# Side-chain substitutions in a minibinder against a Deinococcus RimI-like acetylase

A protein surface that mixes exposed nonpolar groups with charges poses a chemical problem: a binder must cover the former without stripping the latter of water and leaving them unpaired. The target here, the ribosomal protein S18 acetylase RimI-like enzyme from Deinococcus, presented such a surface to a 66-residue, three-helix minibinder. All structures and binding effects described were computed, and none is an experimental finding.

Target sequence: MIRPAKSTDLPAFHAVMMAAGMDARSSWNRTTLKDLEESLFALAAGGFVAVDREEVIGCVGFRPDGPETLTLSRLAILPQSRGQGLGAALVRAVEGRAAQHGFGRVLLAVSQFNLDVVPFYERLGYRQSDERYAFASLGSPAPLVLVKAIKEGLS

Starting binder sequence: MKKKDLYAGLSREERRRLIDAEARKVAEIFKANPEEDWDAIFLKASRYYSREDYRYFSAELQKLLA

This is the structural model for those sequences.
Amino acid sequence: MIRPAKSTDLPAFHAVMMAAGMDARSSWNRTTLKDLEESLFALAAGGFVAVDREEVIGCVGFRPDGPETLTLSRLAILPQSRGQGLGAALVRAVEGRAAQHGFGRVLLAVSQFNLDVVPFYERLGYRQSDERYAFASLGSPAPLVLVKAIKEGLS
Amino acid sequence: MKKKDLYAGLSREERRRLIDAEARKVAEIFKANPEEDWDAIFLKASRYYSREDYRYFSAELQKLLA
């Protein structure tokens, strides 16, 4: 089941991120619970969790950056739960949020240490963009930005 | 999809003065109406801002609510 993340999900959300096996050089591994709280519960921000038997096994965050762009971040699936289409389902939940609230596109950044994930997003319709990522960590290599246009007006 | 900039033609200083006033107004609405959908009000208030003005508005509003 995929549902909106609640504040009580923060420890489990964080634990899924830390269990994802991200490269040690990535700023992802330095994310604190406070960082997560601040980004997920900013105005109009949020996330989704994938839940199996009351256990959070996957997560994704979203945060507006201007009236046209919904950023997607913090997509993670527990290693033992991968291969079931959960990653795509979490991305589609963020895209649904974007459509519901009139955002024209979803934008995400891929760490230079995690470029293996790019084909996954490309299969979902994301394309590389030259724009800079608004939430890049100072001192990290600039990430690869991917963007997908979101159709407005489908009723 | 709308790509309008509400404050097109205004200087950065004038934009920020207007946004400061709007942020104070919205903060007062939130404080007086804690049960309302704050995300919806925020998204409506900021719908026609440029990306830079949106970032400024969001930051100032969050300071006022802190």

Each variant was made from the best design so far and compared with it.

## Contacts of the second and third helices

The first variant changed binder Leu43 to Pro and Tyr54 to Ala. The leucine had rested on target Ala44, His101 and Phe103, and the tyrosine on target Pro64 through Pro67. Introducing the pair was predicted to lower binding sharply. No reliable bound arrangement emerged, plausibly because proline disturbed the second helix and alanine removed a broad packing surface.

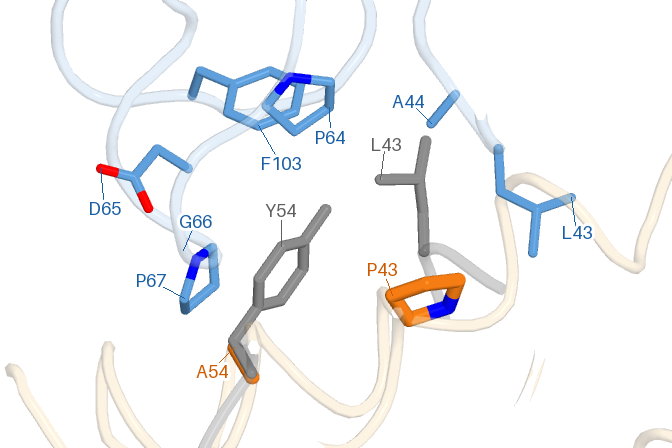
Binder Leu43 to Pro and Tyr54 to Ala overlaid on the earlier pose, with old side chains gray, new ones orange, and target residues including Ala44, Pro64 through Pro67 and Phe103 blue. The close-ups each come from a single predicted structure, whose polar contacts are dashed; a bond that most other predictions lack is treated as absent in the text.

Binder Arg47, which grazed target Pro67, was changed to Gln, and Gln62, which lay against target Leu43, to Phe. The computed outcome was negative for binding relative to the starting design. The binder could not be placed with confidence, so contacts offered no explanation.

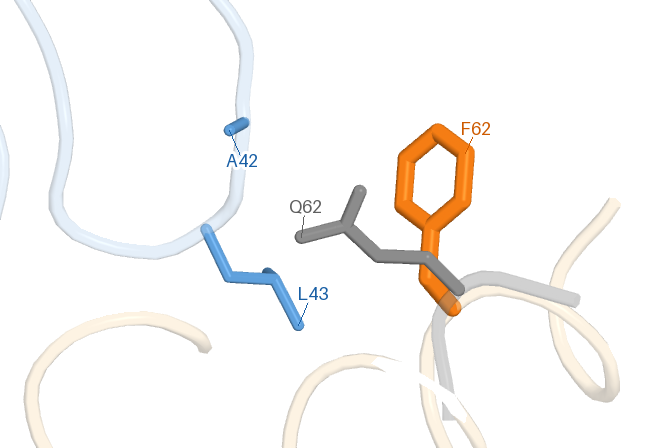
Binder Gln62 to Phe beside target Ala42 and Leu43.

Binder Phe42 to Met and Arg55 to Lys altered a ring covering target Leu43 and Ala44 and a salt bridge to target Asp65. This mutant was expected to bind far less avidly than the starting design. Its placement was uncertain; flexible methionine may have replaced the ring poorly, or lysine may have paired less well with the acid.

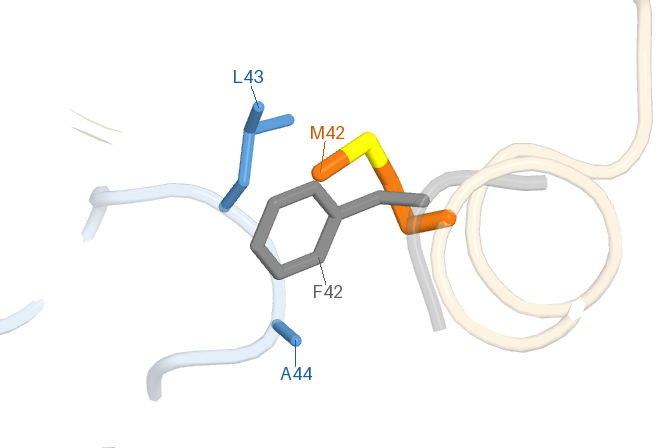
Binder Phe42 to Met overlaid on the earlier pose, with target Leu43 and Ala44.

## Around target Leu43 and Asp65

Binder Phe30, which contacted target Leu43, was changed to Met, and Tyr54, which spanned target Pro64 through Pro67, to Phe. Predicted binding was greatly enhanced, and this became the best design so far. Phe54 kept the tyrosine's contacts, while Met30 only brushed target Leu43 and binder Leu65 now packed against that residue. Removing the hydroxyl may have eased burial of the ring, although the two substitutions were not separated.

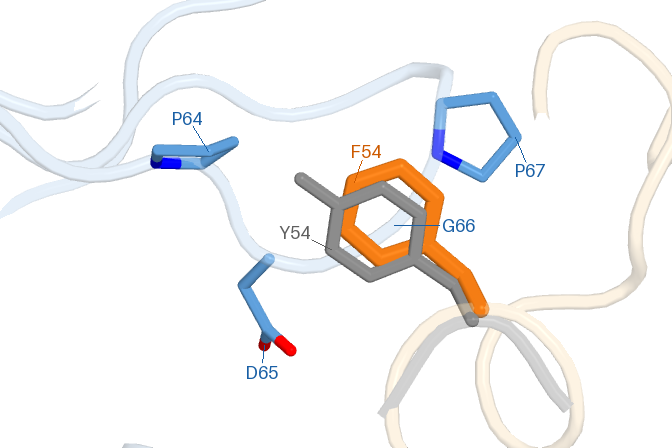
Binder Tyr54 to Phe against target Pro64 through Pro67.

On that background, binder Lys4, salt-bridged to target Glu68, was changed to Arg, and Phe42, over target Leu43 and Ala44, to Trp. Carrying both, the binder was modelled to bind much worse. Arg4 kept the bridge and reached target Pro67, and Trp42 kept the same partners, but binder Arg51 lost its bridge to target Glu131. Added bulk may have disturbed the fit.

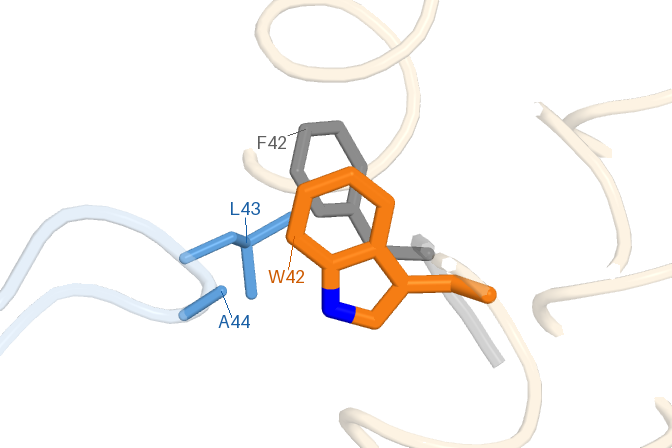
Binder Phe42 to Trp beside target Leu43 and Ala44.

Binder Arg55 to His and Gln62 to Leu replaced a salt bridge partner of target Asp65 and a side chain now touching target Ala42 and Leu43. Introducing them was predicted to leave binding about intact, and neither was retained. His55 packed against and hydrogen-bonded to target Asp65, and Leu62 touched only target Leu43, which binder Leu65 left. Binder Arg51 lost both its attraction to target Glu131 and its repulsion from target Arg105, so gains and losses may have cancelled.

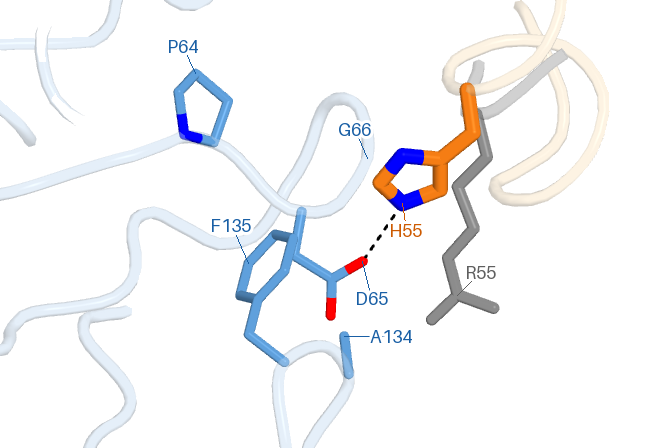
Binder Arg55 to His near target Asp65, Ala134 and Phe135.

Binder Asp39 was changed to Glu and Ser46 to Pro. The aspartate had bonded to the backbone of target Ala44 and paired with target Arg97; the serine had skimmed target Pro67. Against the best design so far, the computed outcome was strongly negative. No dependable complex was obtained, perhaps because proline distorted the helix or the longer acid misplaced the hydrogen bond.

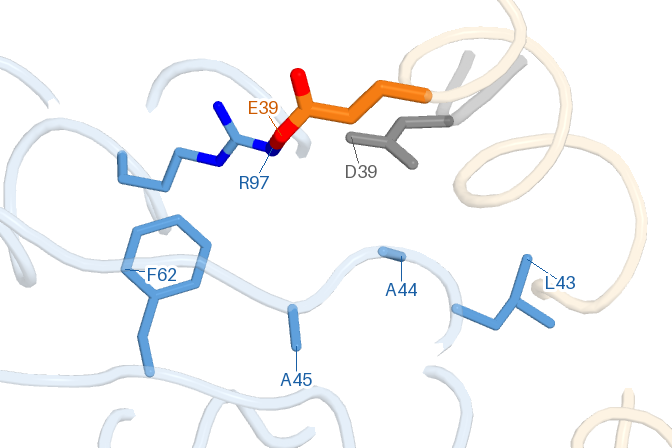
Binder Asp39 to Glu near target Ala44 and Arg97.

Binder Phe42 to Tyr and Leu65 to Phe altered two neighbours of target Leu43, the former also touching target Ala44. The mutant was expected to bind less avidly. Tyr42 preserved the ring's contacts, but Phe65 made no lasting contact and binder Gln62 parted from target Leu43. A ring at position 65 may have been too large to fit there.

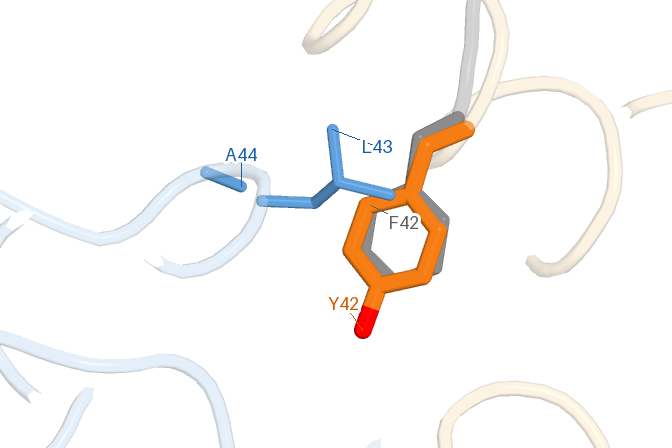
Binder Phe42 to Tyr beside target Leu43 and Ala44.

## The surface around target Pro67

Binder Tyr49, at the fringe of target Pro67, was changed to Phe, and Phe54, on target Pro64 through Pro67, back to Tyr. Predicted binding was greatly diminished. Both positions kept their contacts, although binder Leu65 came away from target Leu43. The result was consistent with a cost for the hydroxyl at position 54, without isolating it.

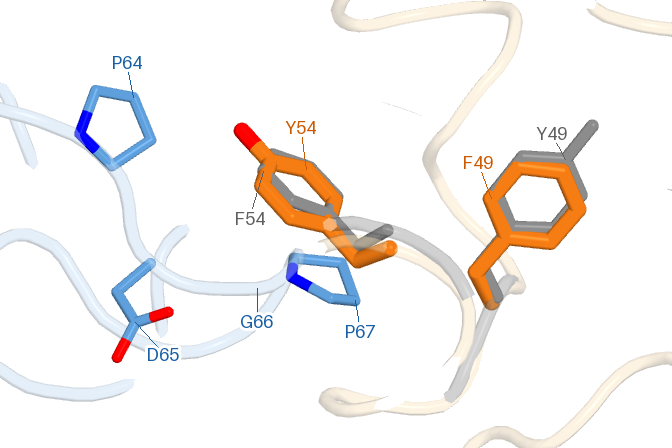
Binder Phe54 to Tyr and Tyr49 to Phe with target Pro64 through Pro67.

Binder Arg47 to Ala and Phe54 to Ile replaced a marginal neighbour of target Pro67 and the ring lying along target Pro64 through Pro67. Carrying these, the binder was predicted to bind far worse. It had no well-defined placement; branched isoleucine probably could not lie across this proline- and glycine-containing stretch as a flat ring did.

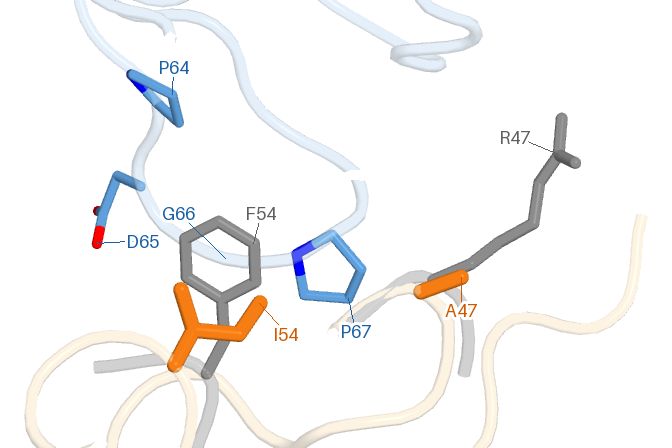
Binder Phe54 to Ile and Arg47 to Ala with target Pro64 through Pro67.

Binder Leu43, seated among target Ala44, His101 and Phe103, was changed to Phe, and Arg47, lightly touching target Pro67, to Leu. Introducing both was predicted to lower binding severely. The bound geometry was unresolved. Phenylalanine may have crowded the leucine's niche, though loss of the arginine could also have mattered.

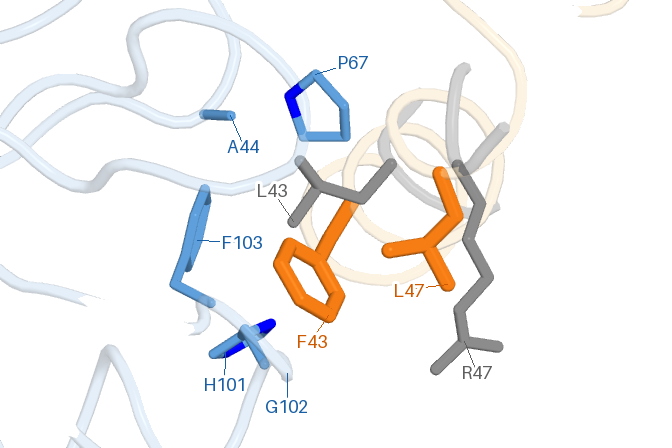
Binder Leu43 to Phe and Arg47 to Leu near target Ala44, Pro67, His101 and Phe103.

## The target Ala42 to Ala44 loop and the Asp65 region

Binder Gln62, against target Ala42 and Leu43, was changed to Asn, and Leu65, against the same leucine, to Val. The computed outcome was positive for binding, and both joined Met30 and Phe54 in the best design so far. Asn62 kept the packing and added a hydrogen bond to the backbone of target Leu43. Val65 scarcely reached that leucine, but binder Met30 and Trp38 closed onto it. Binder Arg51 gained a bond to the backbone of target Asp65, while binder Asp39 lost its bridge to target Arg97. The shorter side chains may have allowed closer seating.

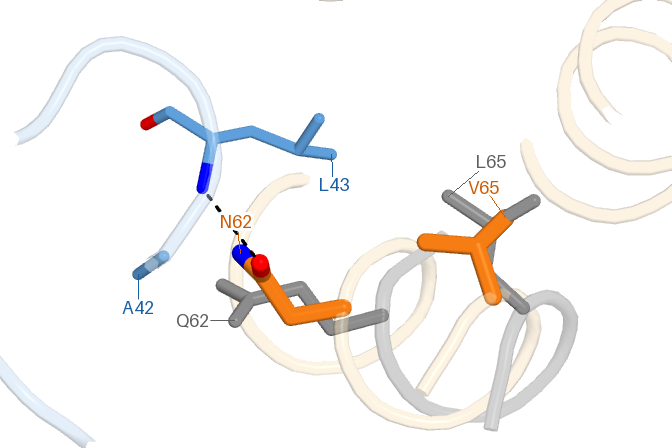
Binder Gln62 to Asn and Leu65 to Val beside target Ala42 and Leu43.

Binder Tyr49, which grazed target Pro67, was then changed to Leu, and Arg55, paired with target Asp65, to His. This mutant was expected to bind less avidly. His55 again hydrogen-bonded to target Asp65, but binder Arg51 lost its backbone bond there and binder Lys4 its bridge to target Glu68. These losses perhaps outweighed relief from target Arg105 repulsion and a restored bridge to target Arg97.

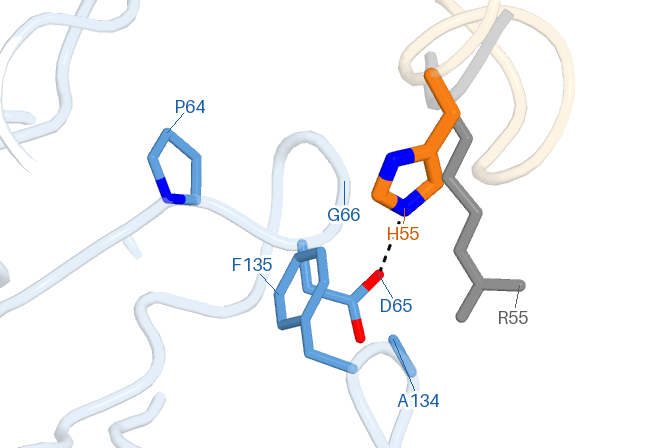
Binder Arg55 to His with target Pro64, Asp65 and Gly66.

Binder Glu13, which had no persistent target contact, was changed to Ala, and Val65, at the edge of target Leu43, back to Leu. Modelled binding was diminished. Leu65 added no packing, and the bonds from binder Asn62 and Arg51 to the target backbone disappeared. This suggested that valine helped accommodate those bonds, although an indirect effect of Ala13 was not excluded.

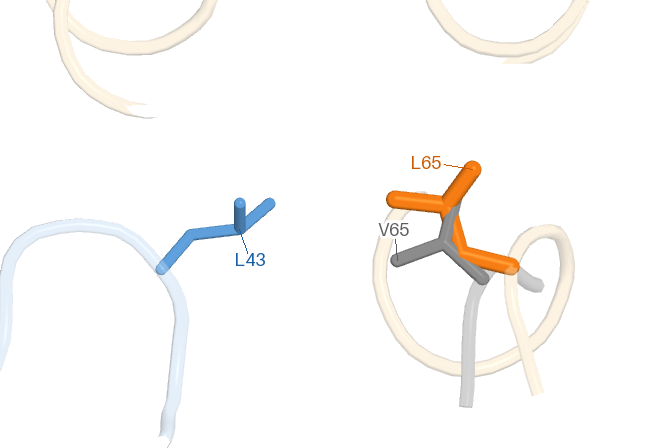
Binder Val65 to Leu beside target Leu43.

Binder Asp39 to Glu and Arg55 to His altered the hydrogen bond to the target Ala44 backbone and a salt bridge to target Asp65. With both, the binder was predicted to bind much worse. Glu39 paired with target Arg97 and lost the backbone bond, while His55 hydrogen-bonded to target Asp65. The binder shifted, its Met30 and Trp38 left target Leu43, and its Arg51 lost the bond to the target backbone. The longer acid may have drawn it out of register.

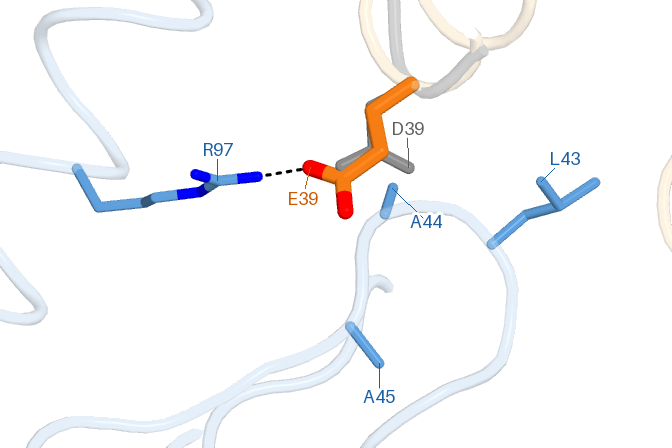
Binder Asp39 to Glu with target Leu43, Ala44 and Arg97.

Binder Asp39 to Glu was also combined with Phe54 to Ile, affecting the bond to target Ala44 and the packing along target Pro64 through Pro67. Introducing them was predicted to lower binding steeply. No trustworthy arrangement resulted, echoing the large losses of earlier variants that carried either substitution.

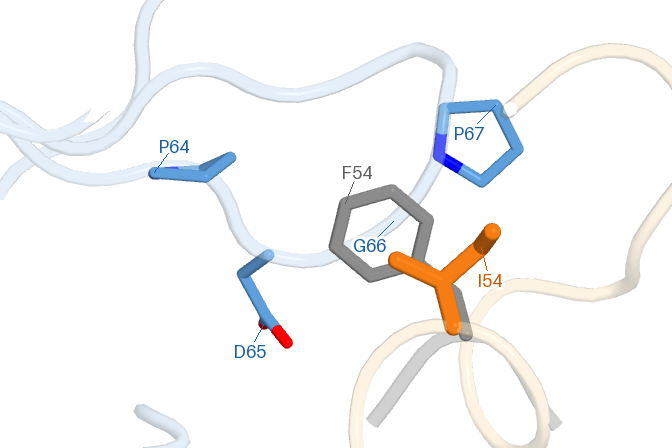
Binder Phe54 to Ile overlaid on the earlier pose, with target Pro64 through Pro67.

Binder Phe42, covering target Leu43 and Ala44, was changed to Asn, and Arg47, just reaching target Pro67, to Lys. The computed outcome was strongly negative for binding. The complex was poorly defined, plausibly because a small polar amide could not shield that nonpolar patch.

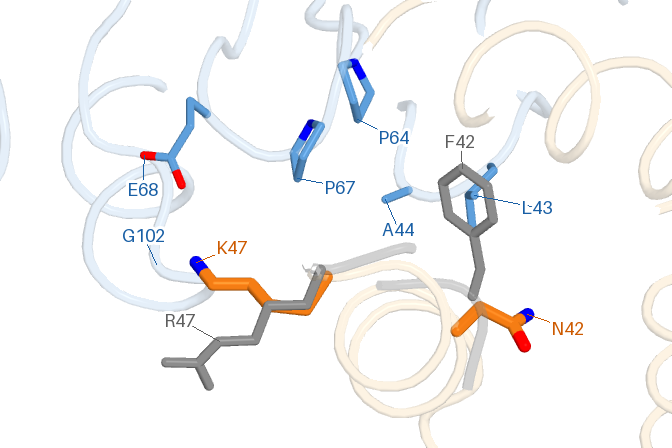
Binder Phe42 to Asn and Arg47 to Lys near target Leu43, Ala44 and Pro67.

Binder Phe54, on target Pro64 through Pro67, was changed to Tyr, and Asn62, bonded to the target Leu43 backbone, to Glu. The mutant was expected to bind far less avidly. Glu62 retained the asparagine's contacts, but target Asp65 lost both its packing with binder position 54 and its backbone bond to binder Arg51. The hydroxyl was again a possible cause, as was the added charge.

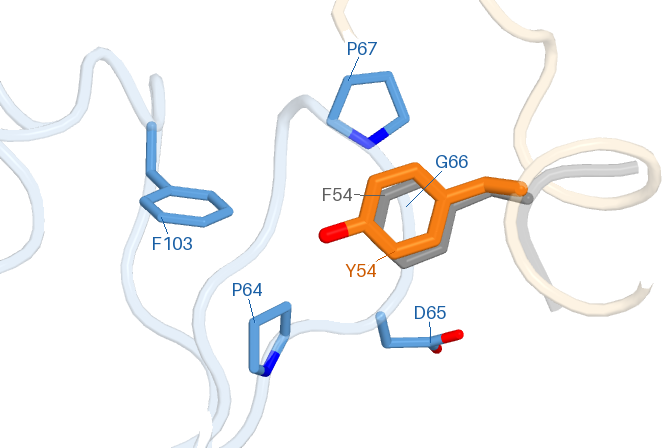
Binder Phe54 to Tyr with target Pro64 through Pro67 and Phe103.

## The whole interface

The best design overall came from the twelfth variant and carried Phe30 to Met, Tyr54 to Phe, Gln62 to Asn and Leu65 to Val. It was predicted to bind far better than the starting design, with a confidently modelled interface.

Final binder sequence: MKKKDLYAGLSREERRRLIDAEARKVAEIMKANPEEDWDAIFLKASRYYSREDFRYFSAELNKLVA

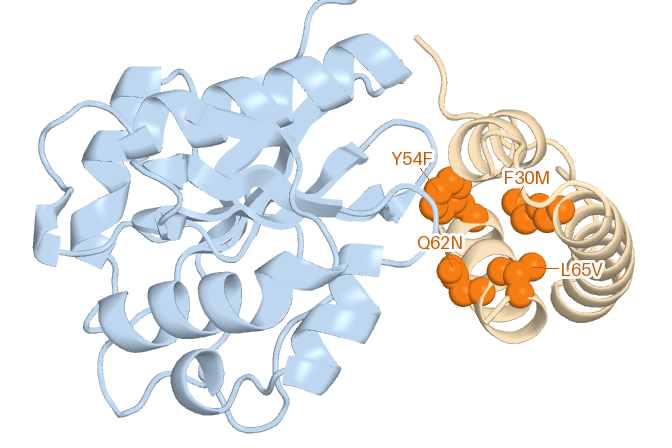
The final complex, with the target pale blue, the binder pale orange and side chains that differ from the start as orange spheres.

Because substitutions came in pairs, preferences at single positions remained inferences. The predictions favored nonpolar cover at three places: binder Phe54 along target Pro64 through Pro67, binder Leu43 among target Ala44, His101 and Phe103, and binder Phe42, with Met30, Trp38 and Leu61, around target Leu43. They also favored short polar side chains, binder Asp39 and Asn62, bonding to the target loop's backbone, a compact valine at binder position 65, and binder Arg51 and Arg55 facing target Asp65.

Variants were disfavored when they put proline in the binder's second helix, lengthened its Asp39, enlarged its Leu43 or Val65, or replaced its Phe42 or Phe54, even with tyrosine. Histidine at binder position 55 appeared at best tolerated. Overall, the predictions favored closely fitted nonpolar groups and short-reach hydrogen bonds to the target backbone over added bulk.